# Substitutions in a minibinder against phosphoheptose isomerase

Target, phosphoheptose isomerase: MSAIRLKTHRVEKPWGRHTLWPGFPDPAPEGDPVGEVWFQTLDGSEPDLLVKYLFTSEKLSIQVHPDDEAARASGYPRGKDEAWVILAAEPDSTIALGTVKPLTGDELRAAALDGSIEHLVDWKPAKAGDVIYSPARTVHAIGAGLTLVEVQQNVDLTYRLYDYGRPRELHLTDGVAVSDAVPFAVEDKSVVVAPGRTILCEGGKFVLERWSWDGERSVTLPADRPGLFIPVTGSGTIDGAAWEAGECWAVDGGAAISVAPGADILFSYPGPERLEF

Starting binder: QEPTLHDRVIAANQVVVPMPDPELKAKMKELRYANSSDGTSDAEVRALLREVLQGLEAAGMIDAVREKLRERLQ

This is the structural model for those sequences.
Amino acid sequence: MSAIRLKTHRVEKPWGRHTLWPGFPDPAPEGDPVGEVWFQTLDGSEPDLLVKYLFTSEKLSIQVHPDDEAARASGYPRGKDEAWVILAAEPDSTIALGTVKPLTGDELRAAALDGSIEHLVDWKPAKAGDVIYSPARTVHAIGAGLTLVEVQQNVDLTYRLYDYGRPRELHLTDGVAVSDAVPFAVEDKSVVVAPGRTILCEGGKFVLERWSWDGERSVTLPADRPGLFIPVTGSGTIDGAAWEAGECWAVDGGAAISVAPGADILFSYPGPERLEF
Amino acid sequence: QEPTLHDRVIAANQVVVPMPDPELKAKMKELRYANSSDGTSDAEVRALLREVLQGLEAAGMIDAVREKLRERLQ
């Protein structure tokens, strides 16, 4: 049983931001903005799940990810289901999910080539507190003005369909092949299951939950379902070591966790069903 | 039918190397994490692909890469 703080890997992007979430050092104003912060193991092992923060000042590409079957056929260990927890949003921020009407693969490819795909994806308002599960095969784009936590299956396989004229490679053949170009309904499936414990997502590749309890609790995890402890705000201890907002800890077997009042914490582990704590 | 950078990366990732040396294994993992990352430039991906291809050639696997690429382009 162990709890280990993951290391950060900061990714600079022209679409990133210079003011990050509290707990992350801001880049210099004249330096490159930060688009992502990844949480990685110290020893290079590949856990099932990956956690990132995203900081957007511009739209990201319209993209899609393969499911497990398609990813494995391409030599990758798994597909990429993901969930987003919006921490902050500028007015008018959006996320594209699905298309406004069903499109065939040929129609999707043509729309990507002529740029009409930008208006055929369904841009939806995004605000702080929103939680979205975006399964593999869903055409999507993260809009400008957002700070969010992304929990995903641990693979970096993105098929870029359209990038607004920016000079990056598009992956139309593979991307179209794995796309469900159909309308997508965003539903709030959050369920409070105990005081201070809310399940945000379950039933798929991972469970994502939010904790708002305080004090001391222990969690116990099966050996095949290690967890990720993601303190968004607040402070406390984990197995006697201090944790702070903006960290991410890998939890194998379990941990004793202390949380000061007012913390906002995410916890995730492989699915499909919630664990009993 | 000129293969894209993406075609070459996927073809390289599909090759199974019997008993790969640790450096090659690590580089192939690194390429998988760079392939479609929004954080990795095309220049960085090309550099990693070059290193992987050199390692695959040293391991006698370049014909396997060519076969995977051919299959992809059909």

Every structure and binding effect described here is predicted by computation rather than measured.

## Round 1: S37E

The binder's loop residue S37 only grazes the target's R160. Is the S37E variant predicted to lose affinity relative to the reference, the best design so far?

Yes, affinity is lost in the prediction, and the starting design stays. The variant cannot be placed reliably on the target, so no contacts explain why glutamate fares worse in this background.

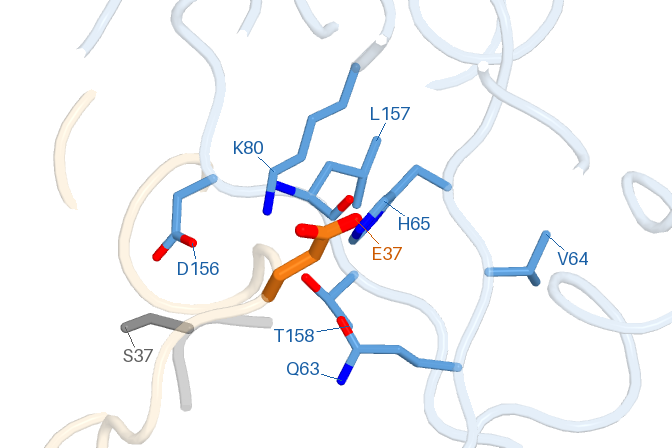
S37E overlaid on the earlier pose near target Q63, D156 and T158, with the old side chain gray, the new one orange and target residues blue. Here and below, any dashes link polar atoms that lie close in one sampled model; the description keeps to bonds found in a majority of the models.

## Round 2: R72Y

In binder helix 4, R72 forms a salt bridge with the target's D174. Rank R72Y against the reference: which should bind more strongly?

The reference is predicted to, and it stays. The variant's pose is uncertain, but neutral tyrosine cannot supply the charge that pairs with aspartate, a plausible cause.

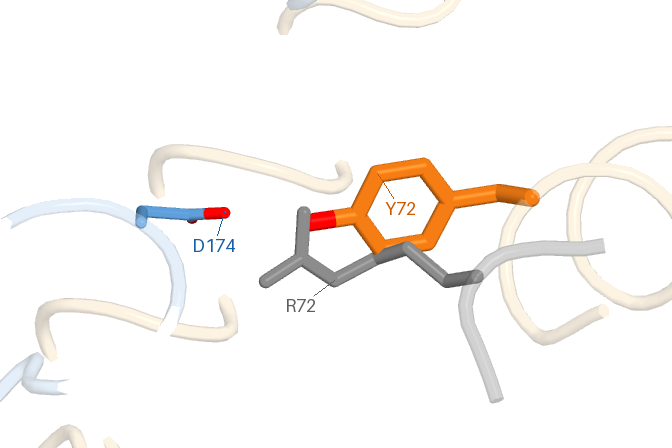
R72Y overlaid on the earlier pose beside target D174.

## Round 3: I10F/R32Y

I10, in binder helix 1, rests against target S74 and Y76. R32, in helix 2, also touches Y76 and pairs with target E46. Would I10F/R32Y hurt how this binder sticks?

Yes, it's predicted to hurt, and the pair is dropped. No dependable pose emerges. Crowding around target Y76 or the missing charge could be responsible, but neither substitution can be blamed individually.

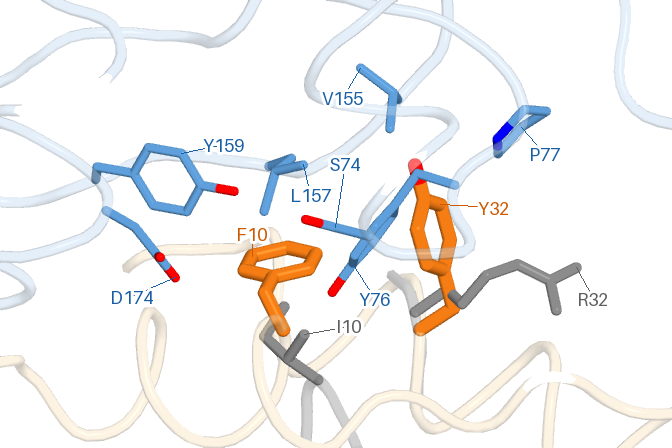
I10F/R32Y overlaid on the earlier pose near target S74, Y76 and Y159.

## Round 4: N13F

N13, in binder helix 1, lies against the target's Y76 and hydrogen-bonds to it. How would you describe the expected impact of N13F on binding?

Negative, most likely, so asparagine stays. The variant has no trustworthy placement. Phenylalanine is bulkier and its ring lacks asparagine's hydrogen-bonding groups, which may suit this spot poorly.

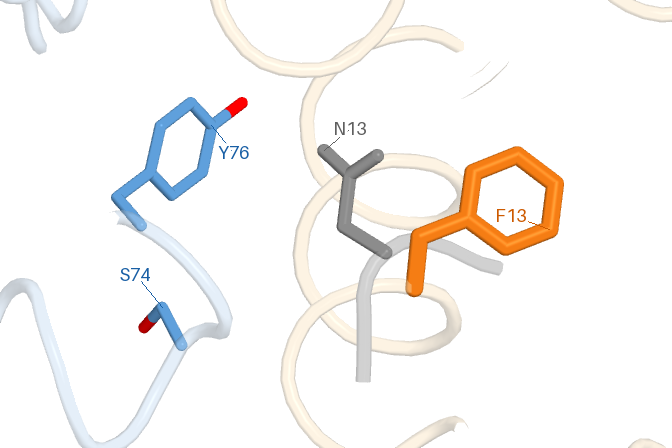
N13F overlaid on the earlier pose beside target S74 and Y76.

## Round 5: R8Y

R8, in binder helix 1, makes no lasting contact with the target. What would you expect R8Y to do to binding strength, if anything?

Probably strengthen it, according to the prediction, and R8Y joins the reference. Y8 makes no lasting contact either, so any benefit seems indirect. Binder N13 trades its hydrogen bond to target Y76 for bonds to the backbone of S74 and G75. Binder Y33 moves from target E46 to W38, and binder I10 leaves Y76. Why the substitution causes these shifts is unclear.

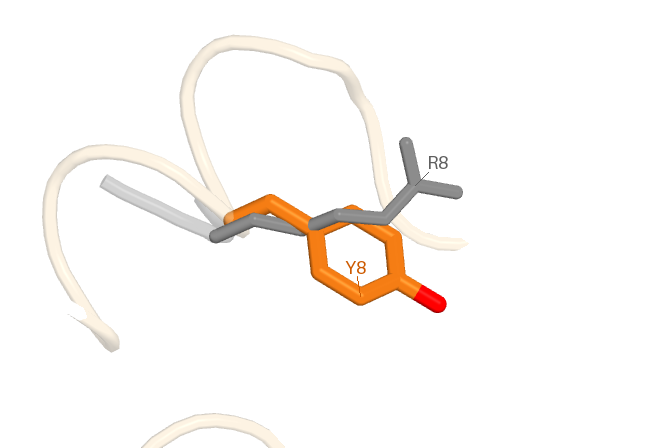
R8Y, with no target residue close enough to be drawn.

## Round 6: K29A

K29, in binder helix 2, lies against target E46, forms a salt bridge with it and hydrogen-bonds to the backbone of G44. Does K29A lose predicted affinity?

No, affinity looks preserved, and the reference keeps K29. Alanine gives up those contacts, while binder Y33 now touches and hydrogen-bonds to target E46. That may compensate, or the lysine may contribute little, as is common for exposed salt bridges.

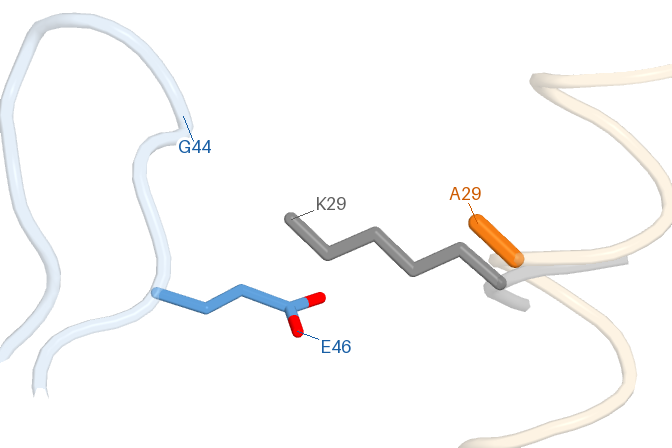
K29A beside target G44 and E46.

## Round 7: S37D/T40V

In the binder loop, S37 now hydrogen-bonds to target K13, and T40 just brushes target K13 and R168. Which should bind more strongly, S37D/T40V or the reference?

The variant appears far stronger in the prediction, and both substitutions are carried forward. D37 forms a salt bridge with target K13, while V40 has no persistent contact. Binder I10, R32 and Y33 also gain contacts with target Y76. The charge pair is an appealing explanation, but the valine could matter too, perhaps by shaping the loop.

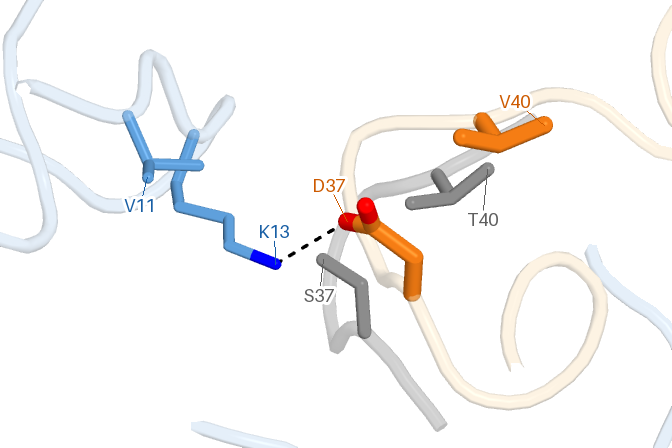
S37D/T40V near target V11 and K13.

## Round 8: N35D

N35, in binder helix 2, hydrogen-bonds to target H171 and, through its backbone, to R160. Would N35D hurt binding?

No, it is actually predicted to help, and it enters the reference. Aspartate keeps both bonds, although it sits near the like charge of target E169. Binder Y33 leaves target Y76 to touch W38 and hydrogen-bond to K13. An acid may suit the neighborhood of target R160 and H171 well enough to outweigh the repulsion.

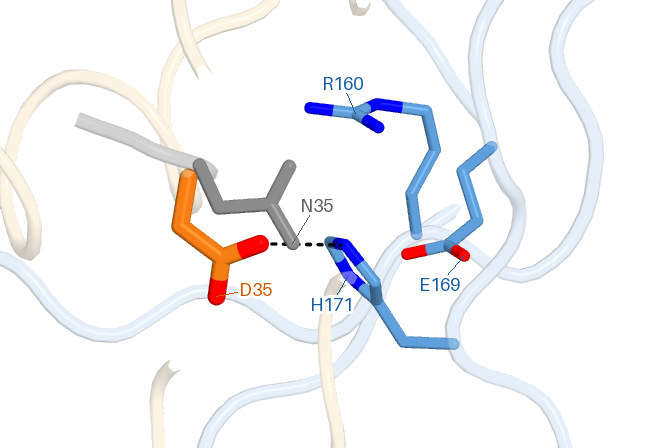
N35D among target R160, E169 and H171.

## Round 9: L5F

L5, in binder helix 1, hydrogen-bonds to target E169 through its backbone. What is the expected impact of L5F on binding?

Negligible, most likely, so L5 stays. Phenylalanine retains the backbone bond and leans against target E169, but a charged side chain probably offers the ring little useful hydrophobic surface.

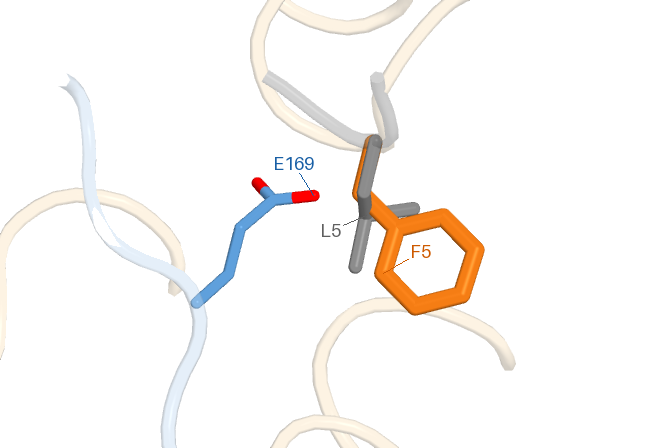
L5F beside target E169.

## Round 10: D37E

The binder's loop residue D37 pairs with target K13, bonds to R160 through its backbone and lies near the like charge of target E36. What would you expect D37E to do to binding strength?

Probably strengthen it, and this predicted gain puts E37 in the reference. Glutamate keeps those interactions, though it also approaches the acidic target D156. The backbones of binder E37 and A34 gain hydrogen bonds to target R168, while that of binder D38 loses its own.

The longer side chain may reach K13 while letting the loop settle better. Glutamate here fared worse in round 1, before R8Y, T40V and N35D, so its value apparently depends on the surrounding sequence.

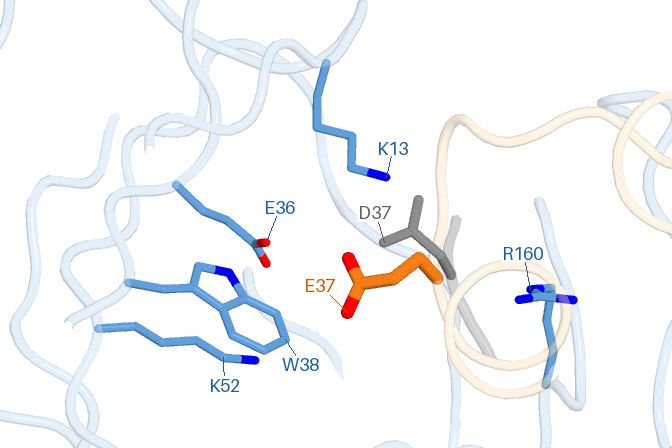
D37E near target K13, E36 and R160.

## Round 11: Y33F/D35E

In binder helix 2, Y33 hydrogen-bonds to target K13 and touches W38 and D156. D35 sits near target E169 and bonds to H171 and, through its backbone, to R160 and R168. Does Y33F/D35E lose predicted affinity?

No, affinity appears preserved, and the reference is unchanged. F33 loses the K13 bond but keeps its packing and adds target V11. E35 keeps the R160 bond and loses those to H171 and R168. The lost bonds may be minor, or the added packing may offset them.

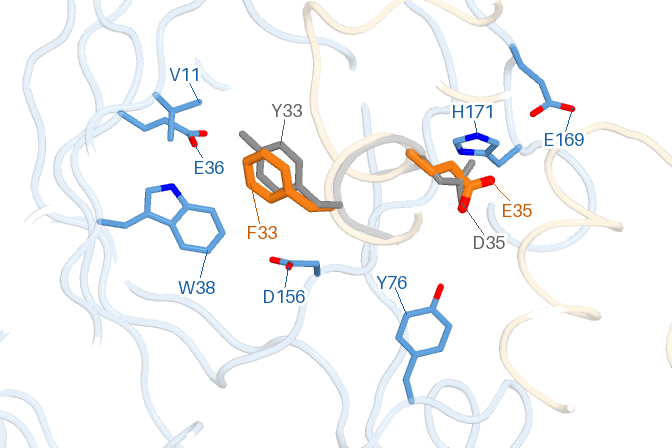
Y33F/D35E near target V11, W38, D156, E169 and H171.

## Round 12: Y33F

Binder Y33 still bonds to target K13 and rests against W38 and D156. Rank Y33F alone against the reference: which should bind more strongly?

Neither; they look equivalent in the prediction, and Y33 stays. F33 lies against target V11 and W38 without the K13 bond, suggesting that the hydroxyl is dispensable. Comparison with round 11 implies that D35E also has little effect, at least alongside F33.

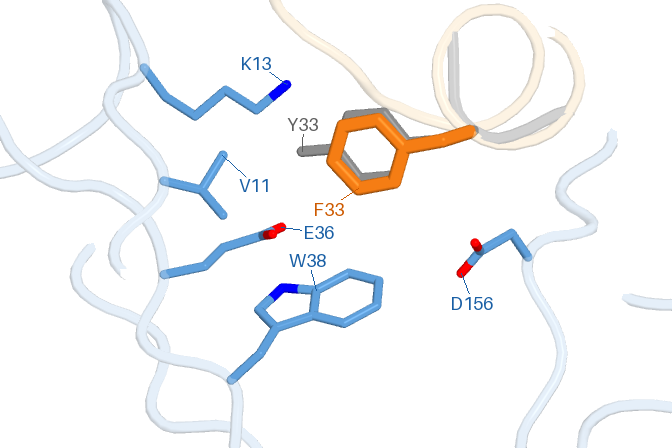
Y33F near target V11, K13 and W38.

## Round 13: Q14L

Q14, in binder helix 1, touches target S74 and hydrogen-bonds to the backbone of A73. Would Q14L hurt binding?

No, the prediction shows no real effect, so Q14 is kept. Leucine still touches target S74 but cannot make the side-chain hydrogen bond, which therefore seems to contribute little.

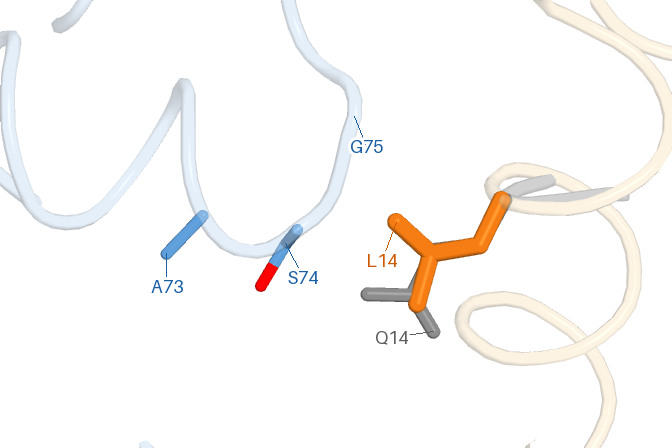
Q14L beside target A73, S74 and G75.

## Round 14: L5K

L5, in binder helix 1, contacts target E169 only through a backbone hydrogen bond. How would you describe the expected impact of L5K on binding?

Strongly negative, most likely, and L5 remains. Lysine lies along target E169 and forms a salt bridge with it, but the backbone bond disappears. So do the bonds from binder Y33 to target K13, A34 to R168 and D35 to R160. Since phenylalanine was tolerated, position 5 may need a hydrophobic residue to keep the binder properly seated.

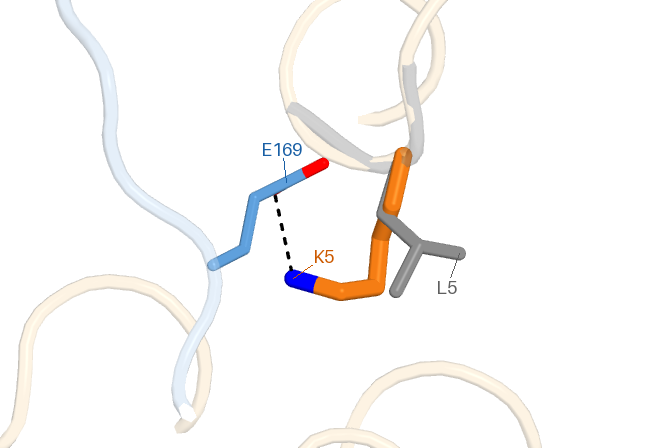
L5K beside target E169.

## Round 15: A34L

A34, in binder helix 2, hydrogen-bonds to target R168 through its backbone. What would you expect A34L to do to binding strength?

Probably weaken it greatly, by the prediction, so A34 stays. L34 holds no lasting target contact. Binder S36 loses its contact with target D156 and a hydrogen bond to T158, and binder Y33 loses its bond to K13. The larger side chain may displace this closely fitted stretch.

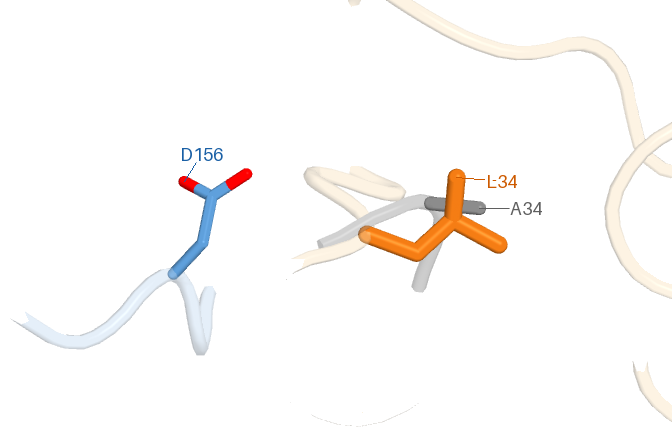
A34L near target D156, with the earlier binder overlaid on the new pose.

## Which design comes out best?

The round 10 design, carrying R8Y/N35D/S37E/T40V relative to the start, is predicted to bind far better than the starting binder, with a confidently modelled interface.

Its sequence: QEPTLHDYVIAANQVVVPMPDPELKAKMKELRYADSEDGVSDAEVRALLREVLQGLEAAGMIDAVREKLRERLQ

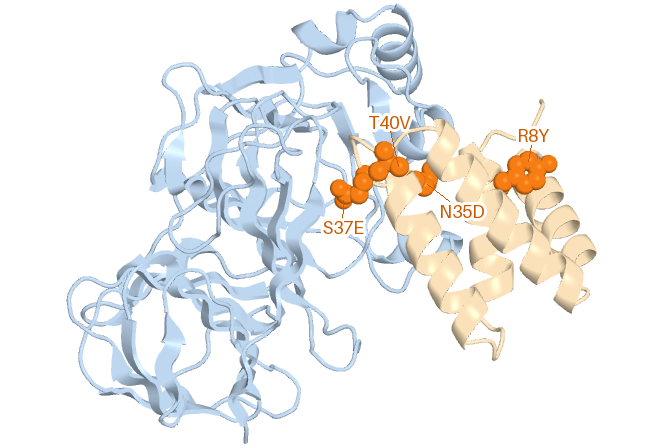
The whole final complex, with the target pale blue, the binder pale orange and side chains that differ from the start as orange spheres.

## What does this target want from a binder?

The predictions favor an acidic stretch facing the target's K13, R160 and R168. Binder D35 bonds to target H171, E37 pairs with K13, D38 with R160 and D42 with R168, supported by many backbone hydrogen bonds. Binder S36 and H6 also make extensive contacts, though, like D38 and D42, they were never varied. Glutamate at binder position 37 is favored only in the later background, which includes Y8, D35 and V40.

Elsewhere on the binder, the predictions favor a hydrophobic residue at 5, small alanine at 34, asparagine at 13 against the target's S74–Y76 segment, and arginine at 72 opposite target D174. Either tyrosine or phenylalanine serves at 33, against target W38, and the polar contacts of binder Q14 and K29 look optional.

The substitutions to avoid, on these predictions, are above all L5K and A34L, along with N13F, R72Y and the I10F/R32Y pair. A new salt bridge or a larger side chain appears to be a poor trade when it disturbs the surrounding backbone hydrogen bonds.